User: The target is a putative dimethyl sulfoxide reductase chaperone from bacteria.

Target sequence: MTDIESLTTFREDAYRLLAACYYPPTKELLEENCCALLAVLLDQAIPDAAQCAREAEQTMGADLEPLMVEHARLFIGPFHLVAPPYGSLYLDDARTVMGESTARVAAFYQSCGLRLADDFHELPDHIAVELEFLSYLAHEEREAVVMDNRDEVDRLAGLQREFLATYLLPWLEPFTRAIIDDGESPFYQAVARCTAAFVNADNEALTAKEHA

Starting nanobody, numbered sequentially along its chain: QVQLVESGGGLVQAGGSLRLSCAASGRTYSGRAMGWFRQAPGKEREIVGAIRIFLGTTYYADSVRGRVTISRDYAQNTVYLQMNSLKPEDTAVYYCAATYNYLFTDIDDIDGYKYWGQGTQVTVSS

Predicted structure:
């Protein structure tokens, strides 16, 4: 039951596992086998993304320090970010953190009854936060399906499409491209390819359901 | 489905130590927060401490700060609460809990914990 049931809830878990790949790495990332689980979850539905997750697993390595160094170089700084992980740096004219789109993303969360935890020190439009929010919406949609609440399912599907189209997809490609082209870690490059492949495929599926 | 089972409770003398275990099963993957809560007779359930699994961030209530430590064994998917210098006022049923929404739930907000164990009794005699 546990293994099979886990495999059938793939969207919620895929978003959550991808979000974890963008947190500052800790030994928990190495020990949880997140990329192996991600590959299993995606294998039947999105084989291209599953292959990228397997590449991430194969290239993660056993040591934390190389991951920490590259994560800092790509996403934190202090001076030159290879792939700034905030939507506002790609979406807003000022090209600074805490831009207007950051506030709109926070308002989107608030309209769903959510706000970032006080002890989490990232901005609302950080890639990990946006992926975790999509995991939340996927979970809520599944709960609405279980409760046979068709109006809520339709509402939640619409929220997912709006968030993807407005606040993630417009910057996902340049973000993942920067990691792939200018990154030095095969692990983060594979994670970026997996993110792009999964998120684009999920958007296509959500959009196809709307027009069917 | 996340299933949580606490163990390790019992009777201990004041000043003693006790380690509680919370075994998780089902879909417990990814960056959930795990918390320990307690409820003394006639009182509201209150947080003891919590950990954000992937971030490693910990929180401890003021009443236990310095006396408890939360840790995890990933191979066994188990979270521990080590309690030292126990006092009679620590007598309570202790519950393990997990959040669903990791980044959108304050680590000390009981309403954000969706999955709960059945509890284990800790009794501290004077």
């Amino acid at each position: 039951m546990t293994d099979i049931e886990s495999l059938t809830t793939f969207r919620e878990d895929a978003y959550r596992l991808l979000a974890a790949c963008y947190y500052p790495p800790t030994k928990e990332l190495l020990e949880e086998n997140c990329c192996a689980l991600l590959a299993v979850l995606l294998d039947q539905a999105i084989p291209d993304a599953a292959q990228c997750a397997r590449e991430a697993e194969q290239t993660m390595g056993a040591d934390l320090e190389p991951l920490m160094v590259e994560h800092a170089r790509l996403f934190i700084g202090p001076f030159h970010l290879v792939a700034p992980p905030y939507g506002s740096l790609y979406l807003d004219d000022a090209r600074t953190v805490m831009g207007e789109s950051t506030a709109r993303v926070a308002a989107f969360y608030q309209s769903c009854g959510l706000r970032l935890a006080d002890d989490f020190h990232e901005l609302p439009d950080h890639i990990a936060v946006e992926l975790e929010f999509l995991s939340y919406l996927a979970h809520e949609e599944r709960e609405a399906v279980v409760m046979d609440n068709r109006d809520e399912v339709d509402r939640l599907a619409g929220l997912q499409r709006e968030f993807l189209a407005t606040y993630l997809l417009p910057w996902l490609e340049p973000f993942t491209r920067a990691i792939i082209d200018d990154g030095e870690s095969p692990f983060y490059q594979a994670v970026a390819r997996c993110t792009a492949a999964f998120v684009n495929a999920d958007n296509e599926a959500l959009t196809a359901k709307e027009h069917a | 489905q996340v299933q949580l089972v606490e163990s390790g409770g019992g009777l201990v003398q004041a000043g003693g130590s006790l380690r509680l275990s919370c075994a998780a099963s089902g879909r417990t993957y990814s960056g959930r927060a795990m918390g320990w809560f307690r409820q003394a007779p006639g009182k509201e359930r209150e947080i003891v401490g919590a950990i954000r699994i992937f971030l490693g961030t910990t929180y401890y209530a003021d009443s236990v700060r310095g006396r408890v430590t939360i840790s995890r064994d990933y191979a066994q998917n188990t979270v521990y609460l080590q309690m030292n210098s126990l006092k009679p006022e620590d007598t309570a049923v202790y519950y393990c809990a997990a959040t669903y929404n990791y980044l959108f739930t304050d680590i000390d907000d009981i309403d954000g914990y969706k999955y709960w164990g059945q509890g284990t009794q800790v009794t501290v005699s004077s």

Expert: All structures and effects on binding described here are computed, not measured.

User: What happens with S30D and D106R in the binder?

Expert: The pair is predicted to weaken binding. In CDR3, R106 trades a salt bridge to target R115 for one to D118. In CDR1, D30 gains a backbone hydrogen bond to target R16 but brings negative charge near target D13. That repulsion may be the cost, though the swaps' effects cannot be separated.

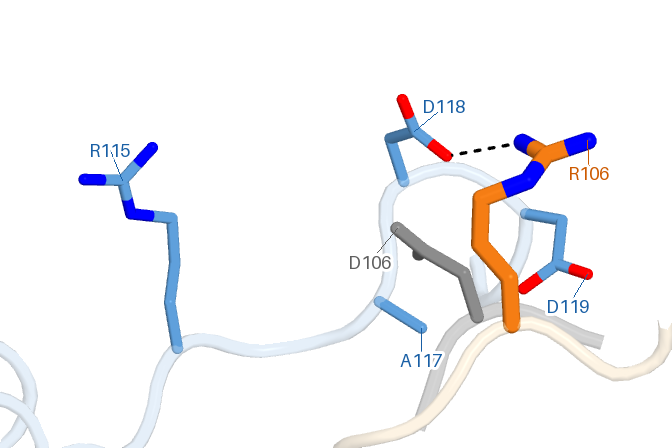
D106R beside target R115, D118 and D119, with the old side chain gray, the new one orange and target residues blue. These views use one predicted model apiece and draw its polar contacts as dashes; the text counts only contacts that most of the models share.

User: How about Y29M with F54K?

Expert: This variant scores far below the starting design. Binder F54, in CDR2, nestles among target A20, Y23, E28, L29, E32 and C34, whereas lysine only grazes the site. M29 also loses the tyrosine's contact with target L37. A charge probably suits the partly hydrophobic F54 pocket poorly.

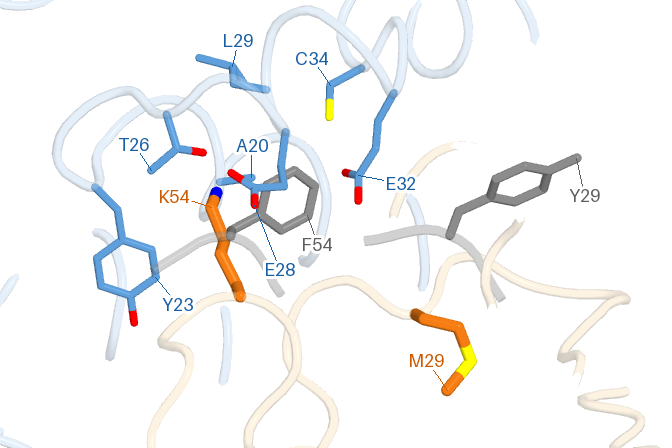
F54K and Y29M, with target residues including A20, Y23, L29 and C34.

User: And L103Y alone?

Expert: The modelled interaction gets much weaker. Tyrosine keeps leucine's contacts with target Y23, F120, V129 and E132 and its backbone hydrogen bond to A117, and adds A128. However, binder F54 loses touch with target E32 and C34, so the bulkier ring may shift how the nanobody sits.

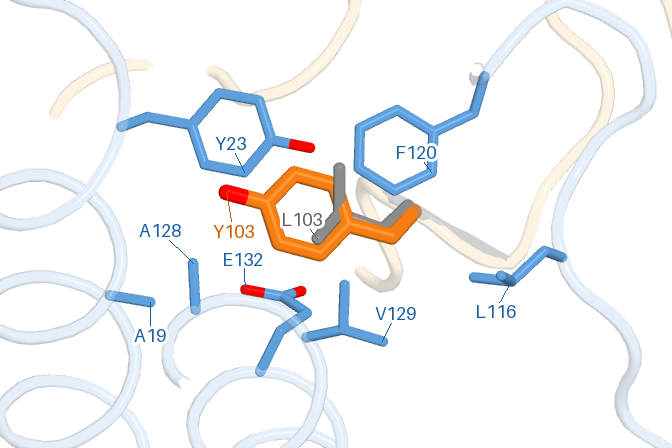
L103Y among target Y23, F120, A128, V129 and E132.

User: What does Y29L do?

Expert: It is predicted to strengthen binding, and this variant becomes the incumbent, the best design so far. Leucine gives up target L37 and finds no stable partner, while binder Y102 gains a backbone hydrogen bond to target E132. The local contacts do not explain the improvement.

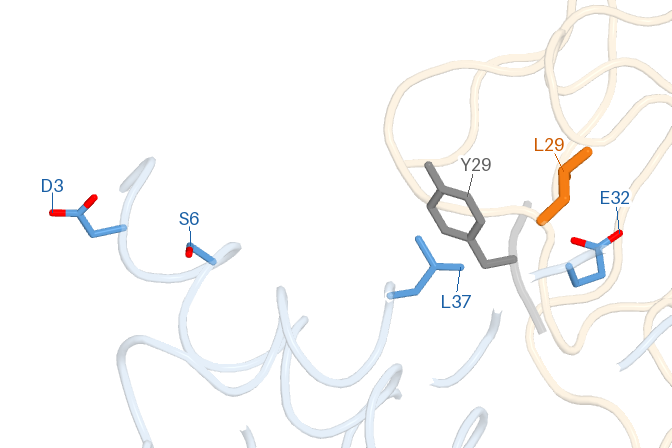
Y29L with target D3, S6, E32 and L37.

User: Building on Y29L, what about F54N and F104W?

Expert: That design is predicted to bind more weakly. N54 hydrogen-bonds to target T26 and E32 but lacks the ring's broad packing. W104 stays against target Y109, L114, R115, L116 and F133, yet loses V129 and E132. Either loss of packing could be responsible.

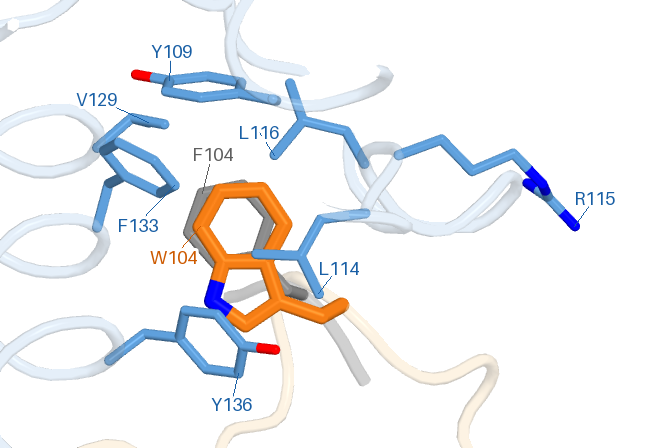
F104W near target Y109, L114, L116, V129 and F133.

User: What if binder R52 becomes serine?

Expert: R52S is much less likely to bind, by the model. The salt bridge to target D119 disappears, and serine makes no lasting contact. Binder F54 also loses its hold on target T26 and L29, suggesting that arginine both matches an acidic loop and helps position CDR2.

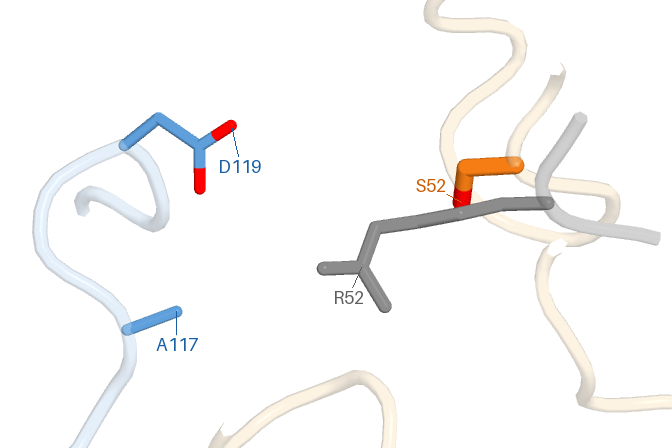
R52S beside target A117 and D119.

User: How do R32E and F54Y fare together?

Expert: They score far below the incumbent. E32 replaces a like-charge encounter with target R16 by a salt bridge, but surrenders the bridge to target D13. Y54 retains only target Y23 and L29 from the phenylalanine's pocket. The added hydroxyl may fit badly, although R32E could contribute too.

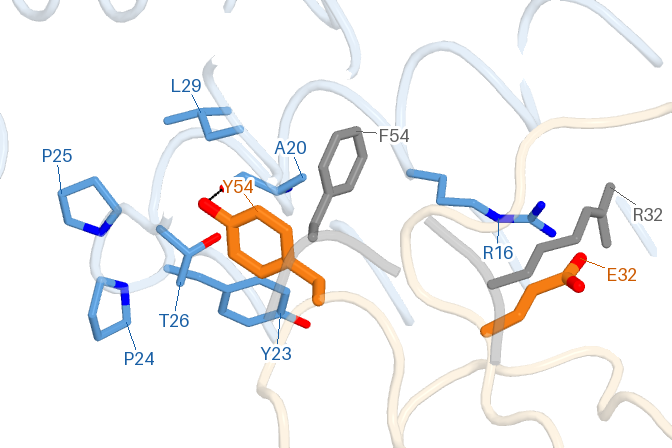
F54Y and R32E with target R16, A20, Y23, T26 and L29.

User: And R32Y with L55I?

Expert: The modelled interaction gets weaker. Y32 only brushes target E12 and R16, losing arginine's salt bridge to D13. I55 touches target Y23 and F120 just as leucine does, so the contacts point tentatively to binder position 32.

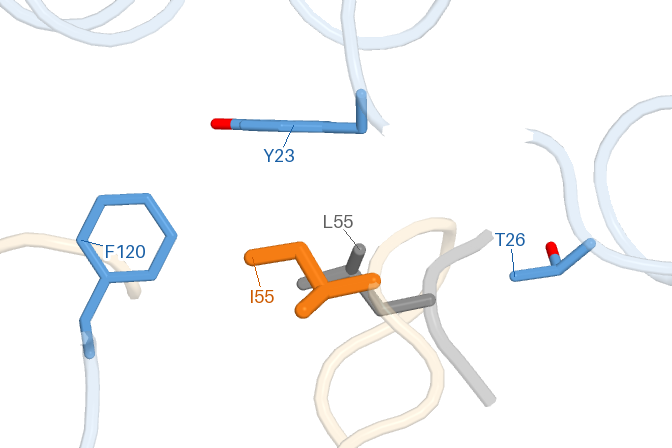
L55I next to target Y23, T26 and F120.

User: What comes of Y102L plus F104W?

Expert: This variant scores below the incumbent. L102 still rests against target Y23 but loses the backbone hydrogen bond to E132. Here W104 keeps all of phenylalanine's partners, while its extra bulk brings no new ones. Both variants carrying F104W fall short, but neither isolates it.

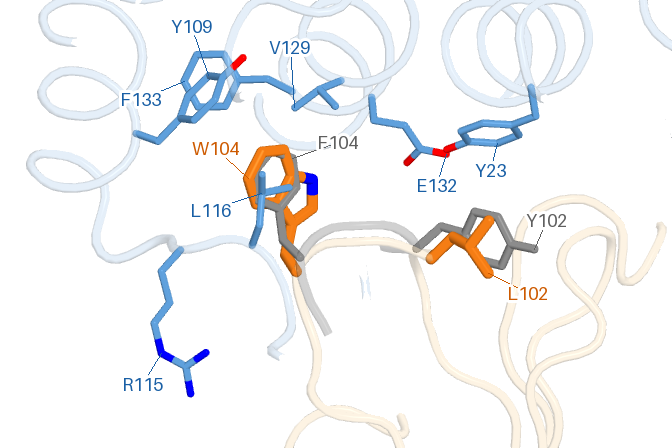
F104W and Y102L with target Y23, Y109, L116, E132 and F133.

User: What about I53V with D106R?

Expert: The design is predicted to bind more tightly, so both swaps join Y29L in the incumbent. Binder D106 pairs with target R115 but lies close to the acidic D118 and D119. Arginine instead lies against both aspartates and forms a salt bridge with D118, plausibly a better charge match. V53 gives up packing against target E32, while binder T28 and S30 gain contacts with target R16. Since D106R scores lower alongside S30D, its partner swap or background seems to matter.

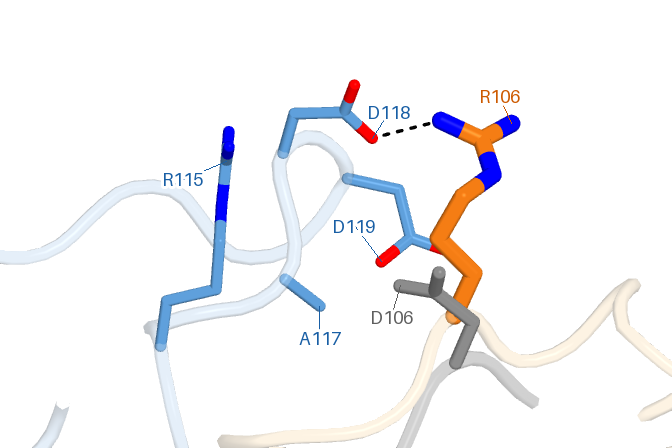
D106R beside target R115, A117, D118 and D119.

User: From there, what do L55I and N101L do?

Expert: They are predicted to weaken binding greatly. Locally, contacts grow: I55 adds target F120, and L101 reaches target L114 and Y136, where asparagine only skims E132. But binder T28 and S30 lose their newly gained contacts, so a disturbed CDR1 may outweigh the additions.

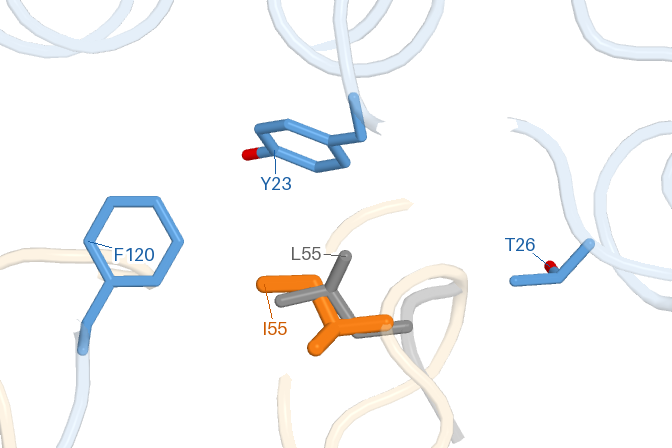
L55I with target Y23, T26 and F120.

User: And L55I with the reversal R106D?

Expert: By the model, this one is far less likely to bind. Aspartate recovers the salt bridge to target R115, along with the like-charge proximity to D118 and D119. I55 shifts from target Y23 to F120, and binder T28 and S30 loosen from target R16. This fits a preference for arginine at binder position 106 without proving it.

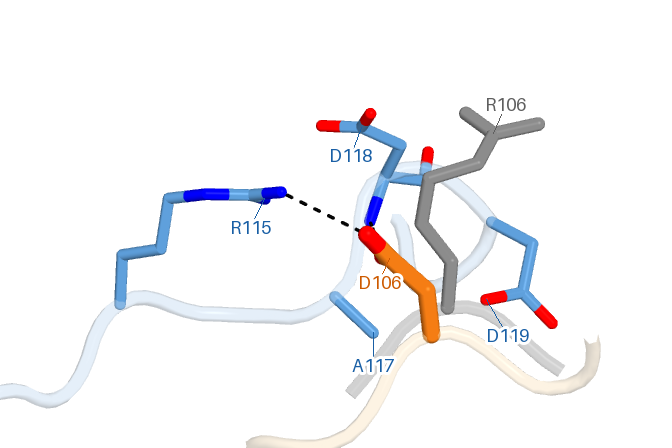
R106D near target R115, A117, D118 and D119.

User: What does V53H do by itself?

Expert: It scores far below the incumbent. Valine hardly meets the target, whereas histidine hydrogen-bonds to target E32. Meanwhile, binder framework residue R72 loses its salt bridge to that same glutamate, so the new bond may displace a more valuable one.

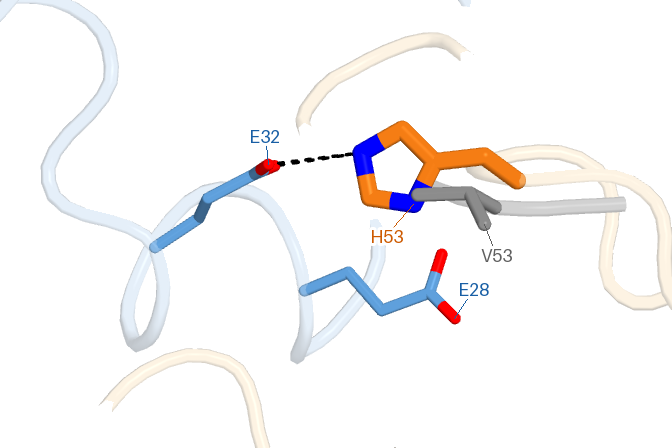
V53H beside target E28 and E32.

User: How about I107L?

Expert: The modelled interaction becomes much weaker. Both isomers make the same backbone hydrogen bond to target D119, so local contacts offer no explanation. Losses farther away, including binder T28 against target R16 and the bridge from binder R72 to target E32, hint at a shifted pose.

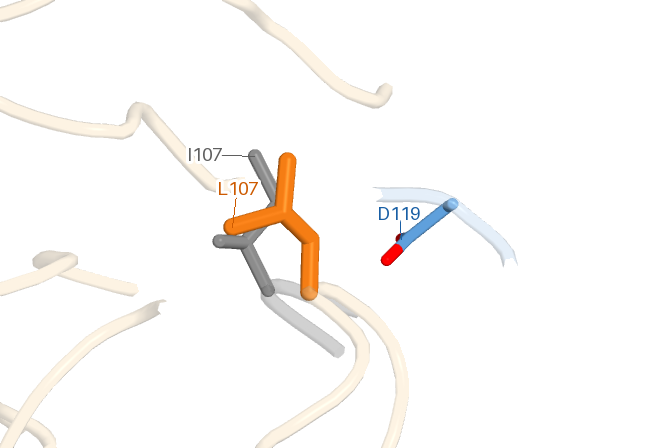
I107L next to target D119.

User: What happens with L55I and L103V?

Expert: Together they are predicted to strengthen binding, and both enter the incumbent. V103 keeps the backbone hydrogen bond to target A117 and the contacts with F120, V129 and E132. I55 moves from target Y23 to F120. Compact, beta-branched side chains may fit well together around F120, but the contacts change little, and every other variant with L55I scores lower, so neither swap earns the credit alone.

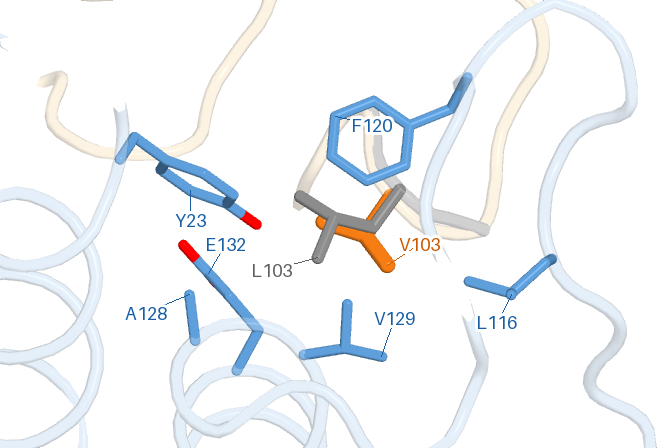
L103V among target Y23, L116, F120, V129 and E132.

User: And R32K with V53H?

Expert: This variant is predicted to bind far more weakly. K32 gains a salt bridge to target E12 while staying near the positive R16, and H53 only grazes target E32. Binder T28 loses its packing against target D13, R16 and L17. Histidine is a suspect, given its earlier result alone, but lysine may share the blame.

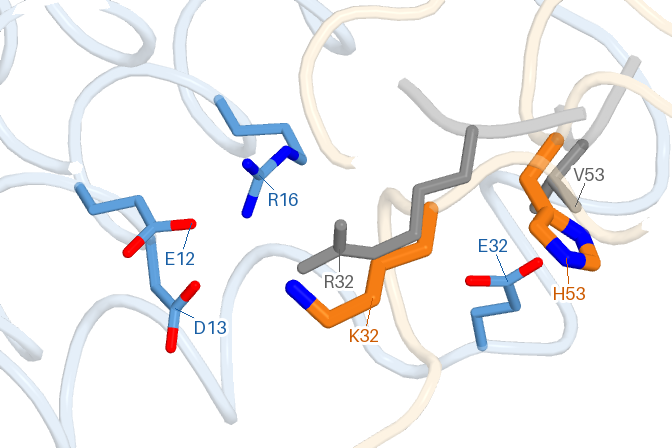
R32K and V53H with target E12, D13, R16 and E32.

User: Which design is best overall?

Expert: The incumbent carrying Y29L, I53V, L55I, L103V and D106R. It scores far above the start, and its interface is predicted with confidence.

Its sequence: QVQLVESGGGLVQAGGSLRLSCAASGRTLSGRAMGWFRQAPGKEREIVGAIRVFIGTTYYADSVRGRVTISRDYAQNTVYLQMNSLKPEDTAVYYCAATYNYVFTRIDDIDGYKYWGQGTQVTVSS

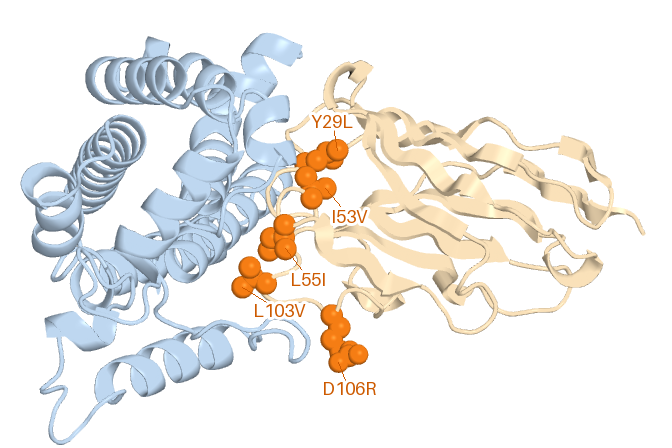
The whole final complex, with the target pale blue, the binder pale orange and side chains that differ from the start as orange spheres.

User: What does this target want from a binder?

Expert: The predictions favor closely fitting hydrophobic groups in two regions. Binder F54 fills the pocket around target A20, L29 and C34. In CDR3, F104 lies against target Y109, L116 and F133, while a small aliphatic residue at binder position 103 meets target F120 and V129 and pairs with the backbone of A117. Binder I55 and Y102 also cover target F120.

They also favor positive charges facing acidic patches: binder R52 with target D119, binder R106 with target D118, and binder R72 with target E32. Of these, only R52 is tested alone. The best design further uses binder R27 against target E12 and D13, and binder T28, S30 and Y100 around target R16. On the binder, leucine is preferred to tyrosine at 29, and isoleucine to leucine at 107.

The clearest things to avoid in the binder are serine at 52, histidine at 53 and tyrosine at 103. Paired swaps also argue, less firmly, against replacing R32, making position 54 polar or enlarging F104. A new local contact is not enough to improve predicted binding, and several variants that add one score lower while losing contacts elsewhere.